# Nanobody designs against an Spx/MgsR family regulator

The target was an Spx/MgsR family RNA polymerase-binding regulatory protein from Alteromonadaceae.

Target sequence: MTTLYGIKSCDTMKKAMTWLANHNIEYTFFDYKKETISADWLTQMLAEHGLAIVMNKRGTTYRKLDDETKTLLNDEATPVSQVIALLCANSSMIKRPILTHGKRSIVGFKDSDYETFFA

Starting nanobody, numbered sequentially rather than by an antibody scheme: EVQLVESGGGLVQPGGSLRLSCAASGRTSSIIKMGWFRQAPGQEREFVALILIILGTTDYSDSAKGRFTISRDNAKNTVYLQMNSLKPEDTGVYFCAAANVKPGELRYWGQGTQVTVSS

In silico complex, binder last:
Amino acid sequence: MTTLYGIKSCDTMKKAMTWLANHNIEYTFFDYKKETISADWLTQMLAEHGLAIVMNKRGTTYRKLDDETKTLLNDEATPVSQVIALLCANSSMIKRPILTHGKRSIVGFKDSDYETFFA
Amino acid sequence: EVQLVESGGGLVQPGGSLRLSCAASGRTSSIIKMGWFRQAPGQEREFVALILIILGTTDYSDSAKGRFTISRDNAKNTVYLQMNSLKPEDTGVYFCAAANVKPGELRYWGQGTQVTVSS
Repeated sequence: MTTLYGIKSCDTMKKAMTWLANHNIEYTFFDYKKETISADWLTQMLAEHGLAIVMNKRGTTYRKLDDETKTLLNDEATPVSQVIALLCANSSMIKRPILTHGKRSIVGFKDSDYETFFA
Repeated sequence: EVQLVESGGGLVQPGGSLRLSCAASGRTSSIIKMGWFRQAPGQEREFVALILIILGTTDYSDSAKGRFTISRDNAKNTVYLQMNSLKPEDTGVYFCAAANVKPGELRYWGQGTQVTVSS
């Protein structure tokens, strides 16, 4: 079972959707803006990829966070539950796309990465 | 900072059982996953078992499936590896490892406990 997580209006998302369609891979789309992100799912993504991969620091949402919240997100000692709560409350900071296929997942989109992932 | 201390290793006959413990101390709420790795002389360290601390989800190497069980005691900040039906091939130093959400790598390692399976 394949699920693509993200936001439809992003250029990178369109590239990922086009790649999947061109390769006849069926998928379910999870829209970060329309659906509640599962804390369990996010815990799995953080455990597999780490916060540096899963969290987007380059967007306006991260840049608009107050200094205290940025400190929490950069502190290795911050409890995992607190990191999850912050990302769930600010879901636009979660990288897009994230693709899950069975027990495997991949963050971001590059043609070569998807080719390797589905090989 | 997190410290990991393994215990429970020893000498056992083939077919026997051992239970390893890994006690975590320090900033343990930042740990997202813990696991066990082993290393025989002259070989690379290899994965044995992993547990996601919050979810309790487990994963095992092919050689461990069906014989080993990883579990945790949240109150004691301790992870266990129950090893049954031990074989001489299981001989090695068993290391406890832990990761926080930062870059998704196993950052903390214990000193290891020796497991020897021989008649």

All structures and changes in binding described here were predicted by computation, and none was observed in an experiment.

## CDR3 and the neighboring binding loops

The first design made the change A99K in the nanobody's CDR3, where the alanine had no steady contact with the target. Predicted binding was much weaker than for the starting sequence, which remained the current lead. The variant could not be placed on the target with confidence, leaving no new contacts to examine. One possibility is that a long, charged side chain did not fit the space occupied by alanine's methyl group.

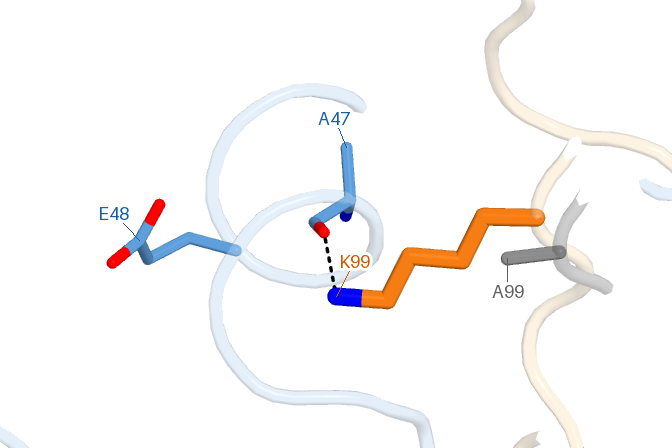
A99K beside target residues A47 and E48, with the old side chain in gray, the new one in orange and the target's residues in blue. Throughout, dashed lines are the polar contacts of just the one model drawn; the description keeps to bonds found in a majority of the models.

Further along CDR3, R107K replaced an arginine that formed a salt bridge with the target's E76. Predicted binding was essentially unchanged, and the current lead stayed in place. The lysine kept the salt bridge, and the binder's K102 gained a hydrogen bond to target N74. Either positively charged side chain appeared able to pair with the glutamate.

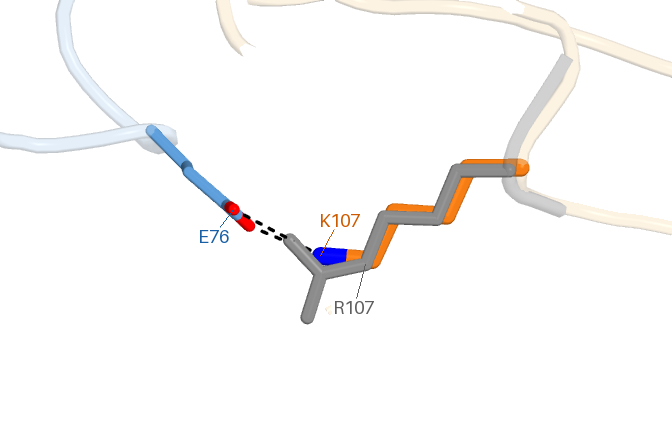
R107K with the target's E76.

The next design combined S29T in CDR1 with L55E in CDR2. The serine had rested against target P79 and made a backbone-to-backbone hydrogen bond with V80, while the leucine had lain across the target's D40, T43 and Q44. The pair gave weaker predicted binding and was dropped. The binder's T29 kept both of serine's interactions, and E55 still touched target D40 and T43 while forming a hydrogen bond to Q44. Putting a negative charge beside an aspartate may have cost more than that bond returned, although the two changes were not tested apart.

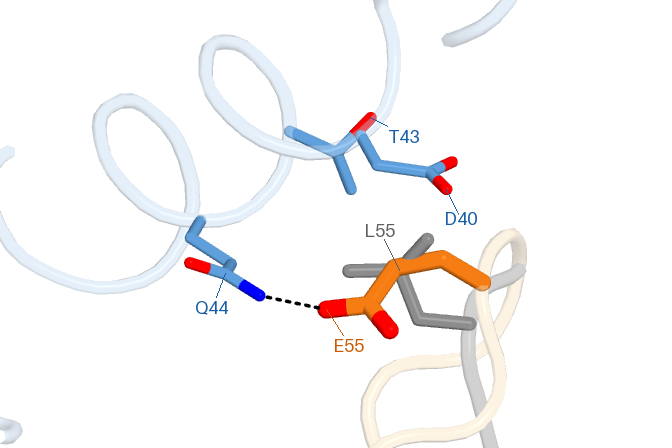
L55E against the target's D40, T43 and Q44.

## CDR3 near the target's E76

P103R replaced a CDR3 proline that only grazed the target's H49 and G50. Predicted binding became much stronger, and this design became the current lead. The arginine formed a salt bridge with target E76, and its neighbors gained contacts too. The binder's N100 now hydrogen-bonded to that same glutamate, and the backbone of K102 made hydrogen bonds with the backbone of target L51 and A52. The benefit probably had two sources: a long side chain reached a partner, and removing proline's rigid ring let the loop settle against the target.

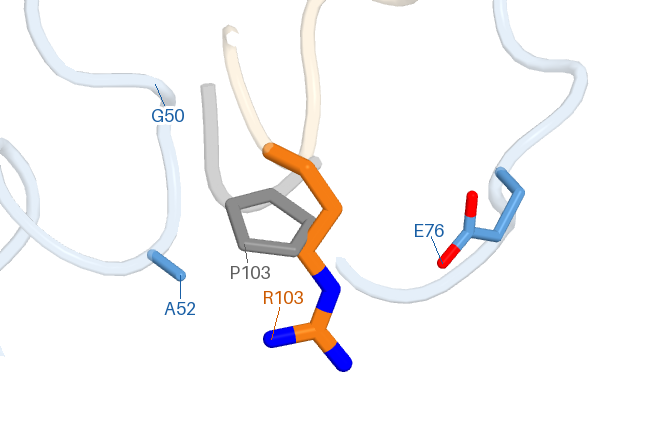
P103R with the target's G50, A52 and E76.

A99K was then tried on this new background, where the alanine still had no steady target contact. The result was much weaker predicted binding, so the change was set aside. This time the lysine could be seen donating hydrogen bonds to the backbone of target A47 and E48, and those contacts alone did not explain the loss. Crowding at the base of CDR3, or the cost of partly burying a charge, may have outweighed them. A new hydrogen bond helps only if it repays what it takes to make it.

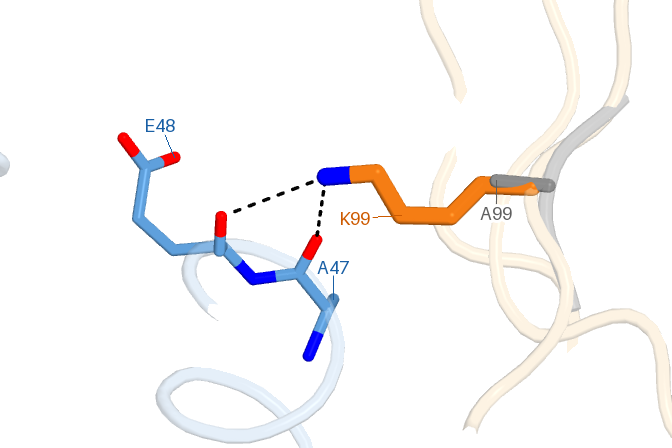
A99K next to the target's A47 and E48.

One position along, N100H exchanged the asparagine that hydrogen-bonded to target E76 for a histidine. Predicted binding stayed about the same, and the current lead was kept. The ring lay against E76 and formed a hydrogen bond to its backbone. Elsewhere, the binder's S30 traded its packing against target A77 for hydrogen bonds to the backbone of A77 and T78, and the binder's K102 stopped packing against target L51. These gains and losses may simply have balanced.

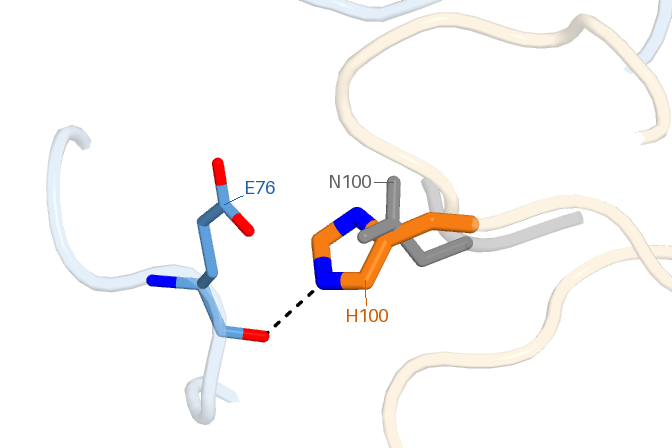
N100H with the target's E76.

## CDR2 and the base of CDR3

L55P put a proline in place of the CDR2 leucine that spanned D40, T43 and Q44 on a target helix. Predicted binding was far weaker, and the design went no further. The proline touched only D40, though the binder's L52 picked up contact with Q44. Proline's short ring could not cover the same stretch of helix, and it may also have distorted the loop. Taken with the earlier glutamate variant, this suggested that the position suited an uncharged side chain with some reach.

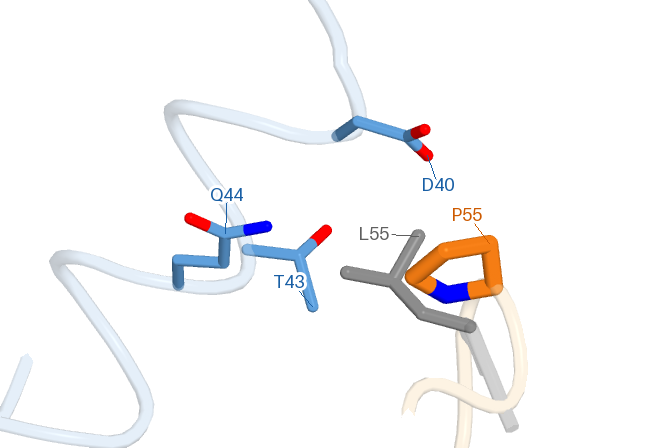
L55P against the target's D40, T43 and Q44.

The following design paired I54T in CDR2 with N100K in CDR3. The isoleucine had packed against target V80, and the asparagine had made its hydrogen bond to target E76. Together they gave stronger predicted binding, and both were carried forward in a new current lead. Yet the binder's T54 only brushed target T43 and V80, and K100 made little contact with E76, so the contacts did not account for the gain. Extra positive charge near an acidic surface might have helped, as might a more polar residue at a partly exposed site, but neither change could be credited alone.

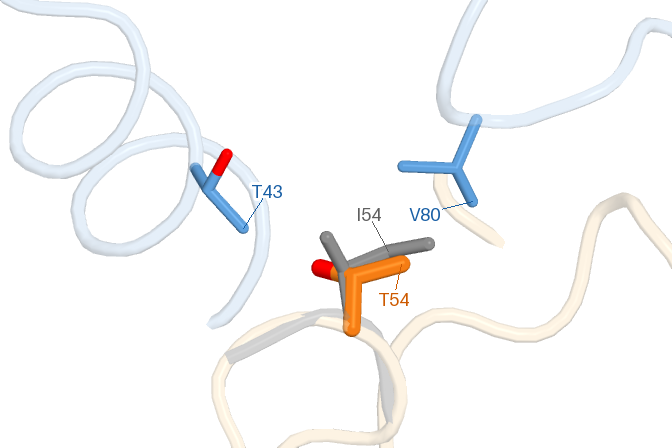
I54T near the target's T43 and V80.

A99K came up again, now directly beside the binder's K100, with the alanine still making no steady contact with the target. Predicted binding was once more much weaker, and the alanine stayed. No reliable bound arrangement emerged. The same result on three backgrounds pointed to a problem with lysine at this position itself, and showed that a residue can matter without touching the target.

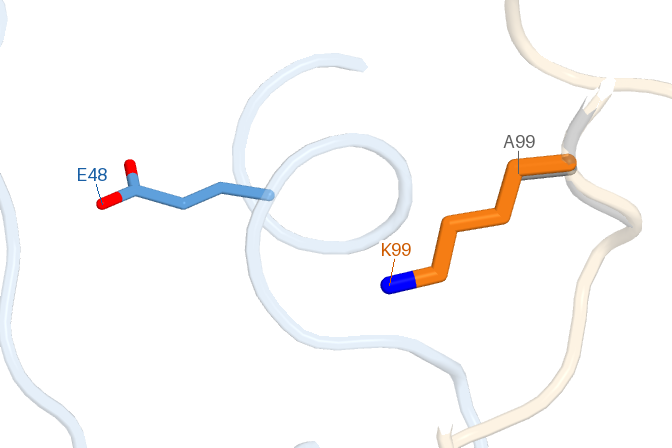
A99K laid onto the earlier design's pose, with the target's E48.

## CDR1 and CDR3 around the target's E76–V80 stretch

S30T in CDR1 was combined with R103Y in CDR3. The serine had hydrogen-bonded to the backbone of target E76 and packed against A77, and the arginine had formed its salt bridge with E76. There was no appreciable difference in predicted binding, and neither change was kept. The binder's T30 retained the contact with A77 but lost the hydrogen bond, while Y103 hydrogen-bonded to E76.

The binder's K102 also lost its packing against target L51 and a hydrogen bond to the backbone of N74, but it was no longer close to the like charge of target K57. With several effects mixed together, the cautious inference was that position 103 could do without a positive charge if it still reached the glutamate.

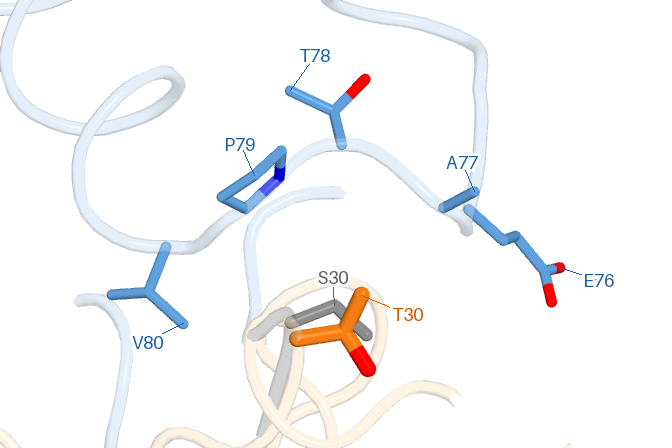
S30T beside the target's E76, A77, T78, P79 and V80.

S30H changed the same serine on its own, again starting from its contacts with target E76 and A77. Predicted binding was weaker, and the current lead held. The histidine packed against A77 without the hydrogen bond to E76's backbone, while the binder's K100 gained a salt bridge to E76. Threonine had lost that hydrogen bond too, with no net penalty in its paired design, so the bulk of the ring seemed the likelier difficulty.

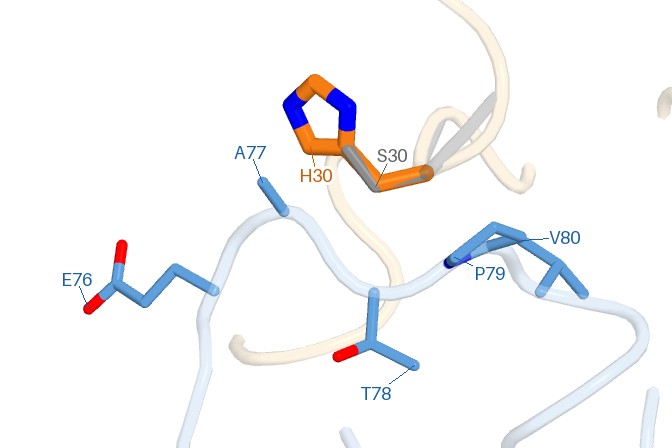
S30H alongside the target's E76, A77, T78, P79 and V80.

Another design joined S29T with T54S. The CDR1 serine had packed against target P79 and bonded to V80 through the backbone, and the CDR2 threonine had lightly touched target T43 and V80. Predicted binding held level, so the current lead was retained. The binder's T29 preserved the serine's contacts, as is reasonable for a hydrogen bond that does not involve the side chain, and S54 only skimmed target T43. Both positions appeared to accept either small hydroxyl-bearing residue. This also made L55E the more likely source of the earlier loss with S29T, without proving it.

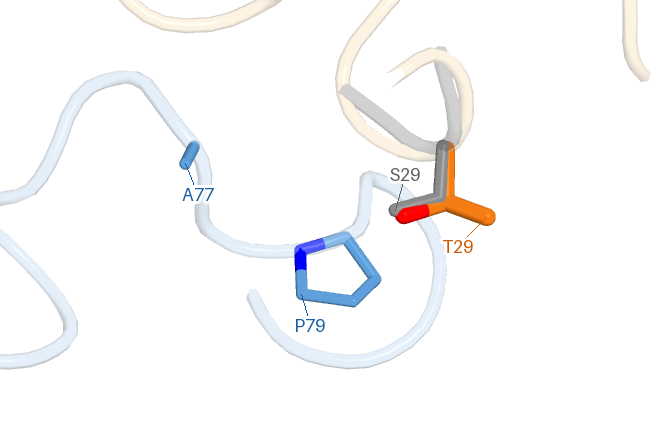
S29T with the target's A77 and P79.

R103P returned the starting proline to CDR3, in place of the arginine paired with target E76. Predicted binding was much weaker, and the arginine was kept. The proline again made only glancing contact with target H49 and G50. The binder's K102 lost both its backbone hydrogen bond and its packing with target L51, while the binder's V101 gained contact with L51 but lost V83. The reversal supported the idea that position 103 affected how the neighboring loop sat, as well as supplying a contact of its own.

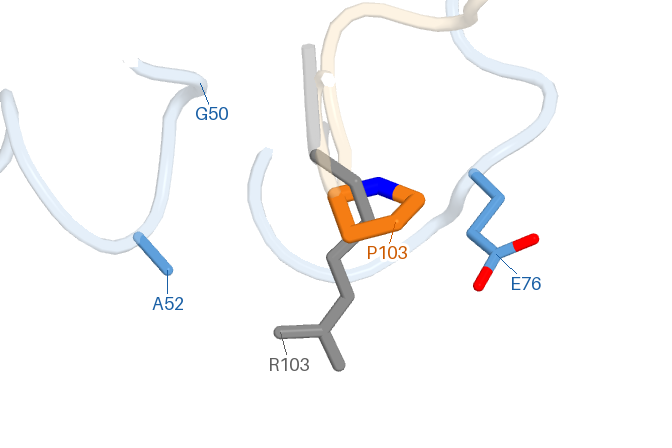
R103P near the target's G50, A52 and E76.

Back in CDR1, S30F replaced the serine that bonded to the backbone of target E76 and touched A77. This design had far weaker predicted binding and was discarded. As with histidine, the ring kept only the packing against A77, and the binder's K100 formed a salt bridge with E76. The trend from threonine through histidine to phenylalanine suggested that there was little room beside this target loop.

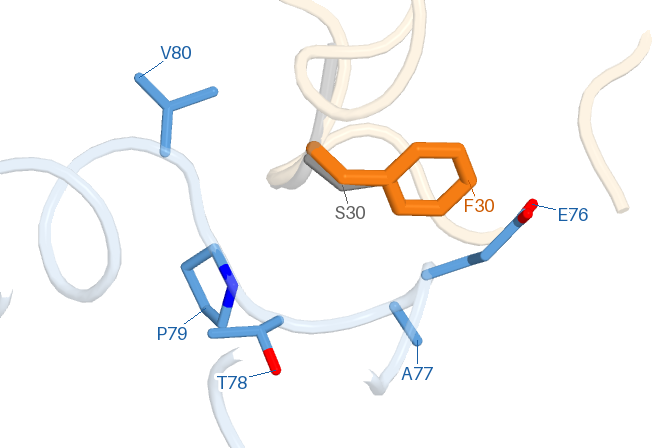
S30F against the target's E76, A77, T78, P79 and V80.

## The nonpolar surface around the target's L46 and L51

I32F altered a CDR1 isoleucine that nestled among the target's T43, L46, A47 and V80. Predicted binding was much weaker, leaving the current lead as it was. The model found no dependable placement for the complex. Both side chains are hydrophobic, so shape was the probable issue: a broad, flat ring may not have fitted where the branched isoleucine did.

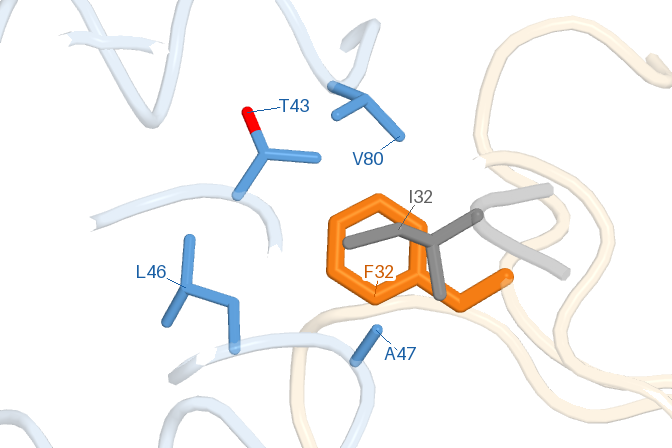
I32F among the target's T43, L46, A47 and V80.

K102F replaced a CDR3 lysine whose backbone hydrogen-bonded to target L51 and A52. The lysine also packed against L51 and E76, bonded to the backbone of N74, and lay close to the positively charged K57, all on the target. Predicted binding was stronger, and the design became the current lead. The phenylalanine kept the backbone bonds to L51 and A52 and packed against L51, A52, N74 and E76. Broader packing and relief from charge repulsion probably outweighed the lost hydrogen bond to N74.

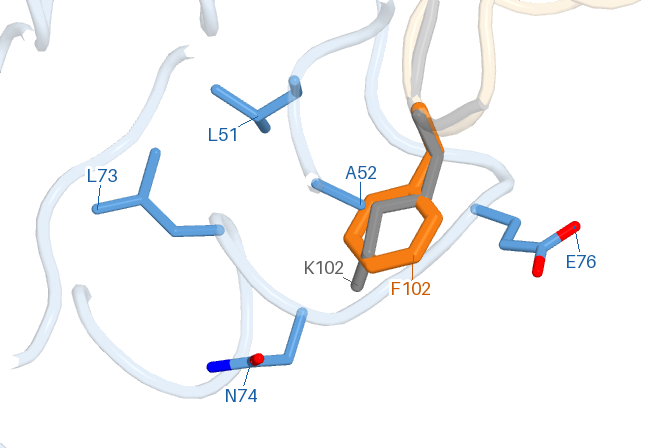
K102F with the target's L51, A52, L73, N74 and E76.

## What the target wants from a binder

The best design overall carried I54T, N100K, K102F and P103R. Its predicted binding was much stronger than that of the starting nanobody, and its interface was modelled with confidence.

Final sequence: EVQLVESGGGLVQPGGSLRLSCAASGRTSSIIKMGWFRQAPGQEREFVALILITLGTTDYSDSAKGRFTISRDNAKNTVYLQMNSLKPEDTGVYFCAAAKVFRGELRYWGQGTQVTVSS

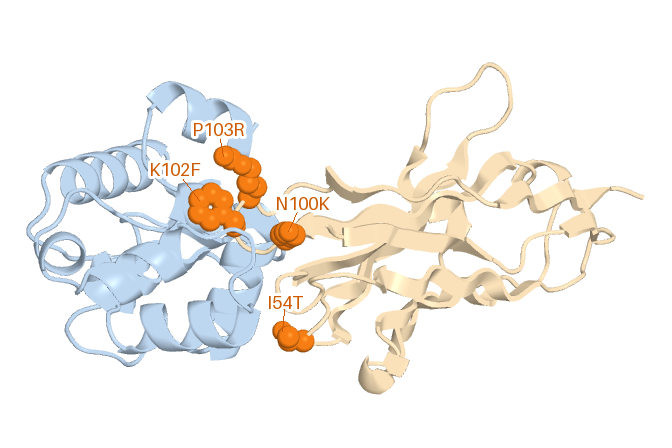
The whole final complex, with the target in pale blue, the binder in pale orange and the side chains that differ from the start as orange spheres.

The predictions favored a nonpolar center, with the binder's I32 and V101 covering target L46 and V80, and F102 lying over target L51 and A52. Backbone hydrogen bonds from binder positions 29, 101 and 102 accompanied this packing, and the binder's K33 and L52, which were never varied, met target A47. Position 103 favored a long side chain able to bond with target E76, with arginine the best supported. Leucine suited position 55, and small polar residues suited 29 and 30. Threonine at 54 and lysine at 100 were favored as a pair.

The predictions argued against lysine at binder position 99, proline at 55 or 103, aromatic rings at 30 and phenylalanine at 32. Less firmly, they also disfavored like charges across the interface, whether glutamate at 55 beside the target's D40 or lysine at 102 near its K57.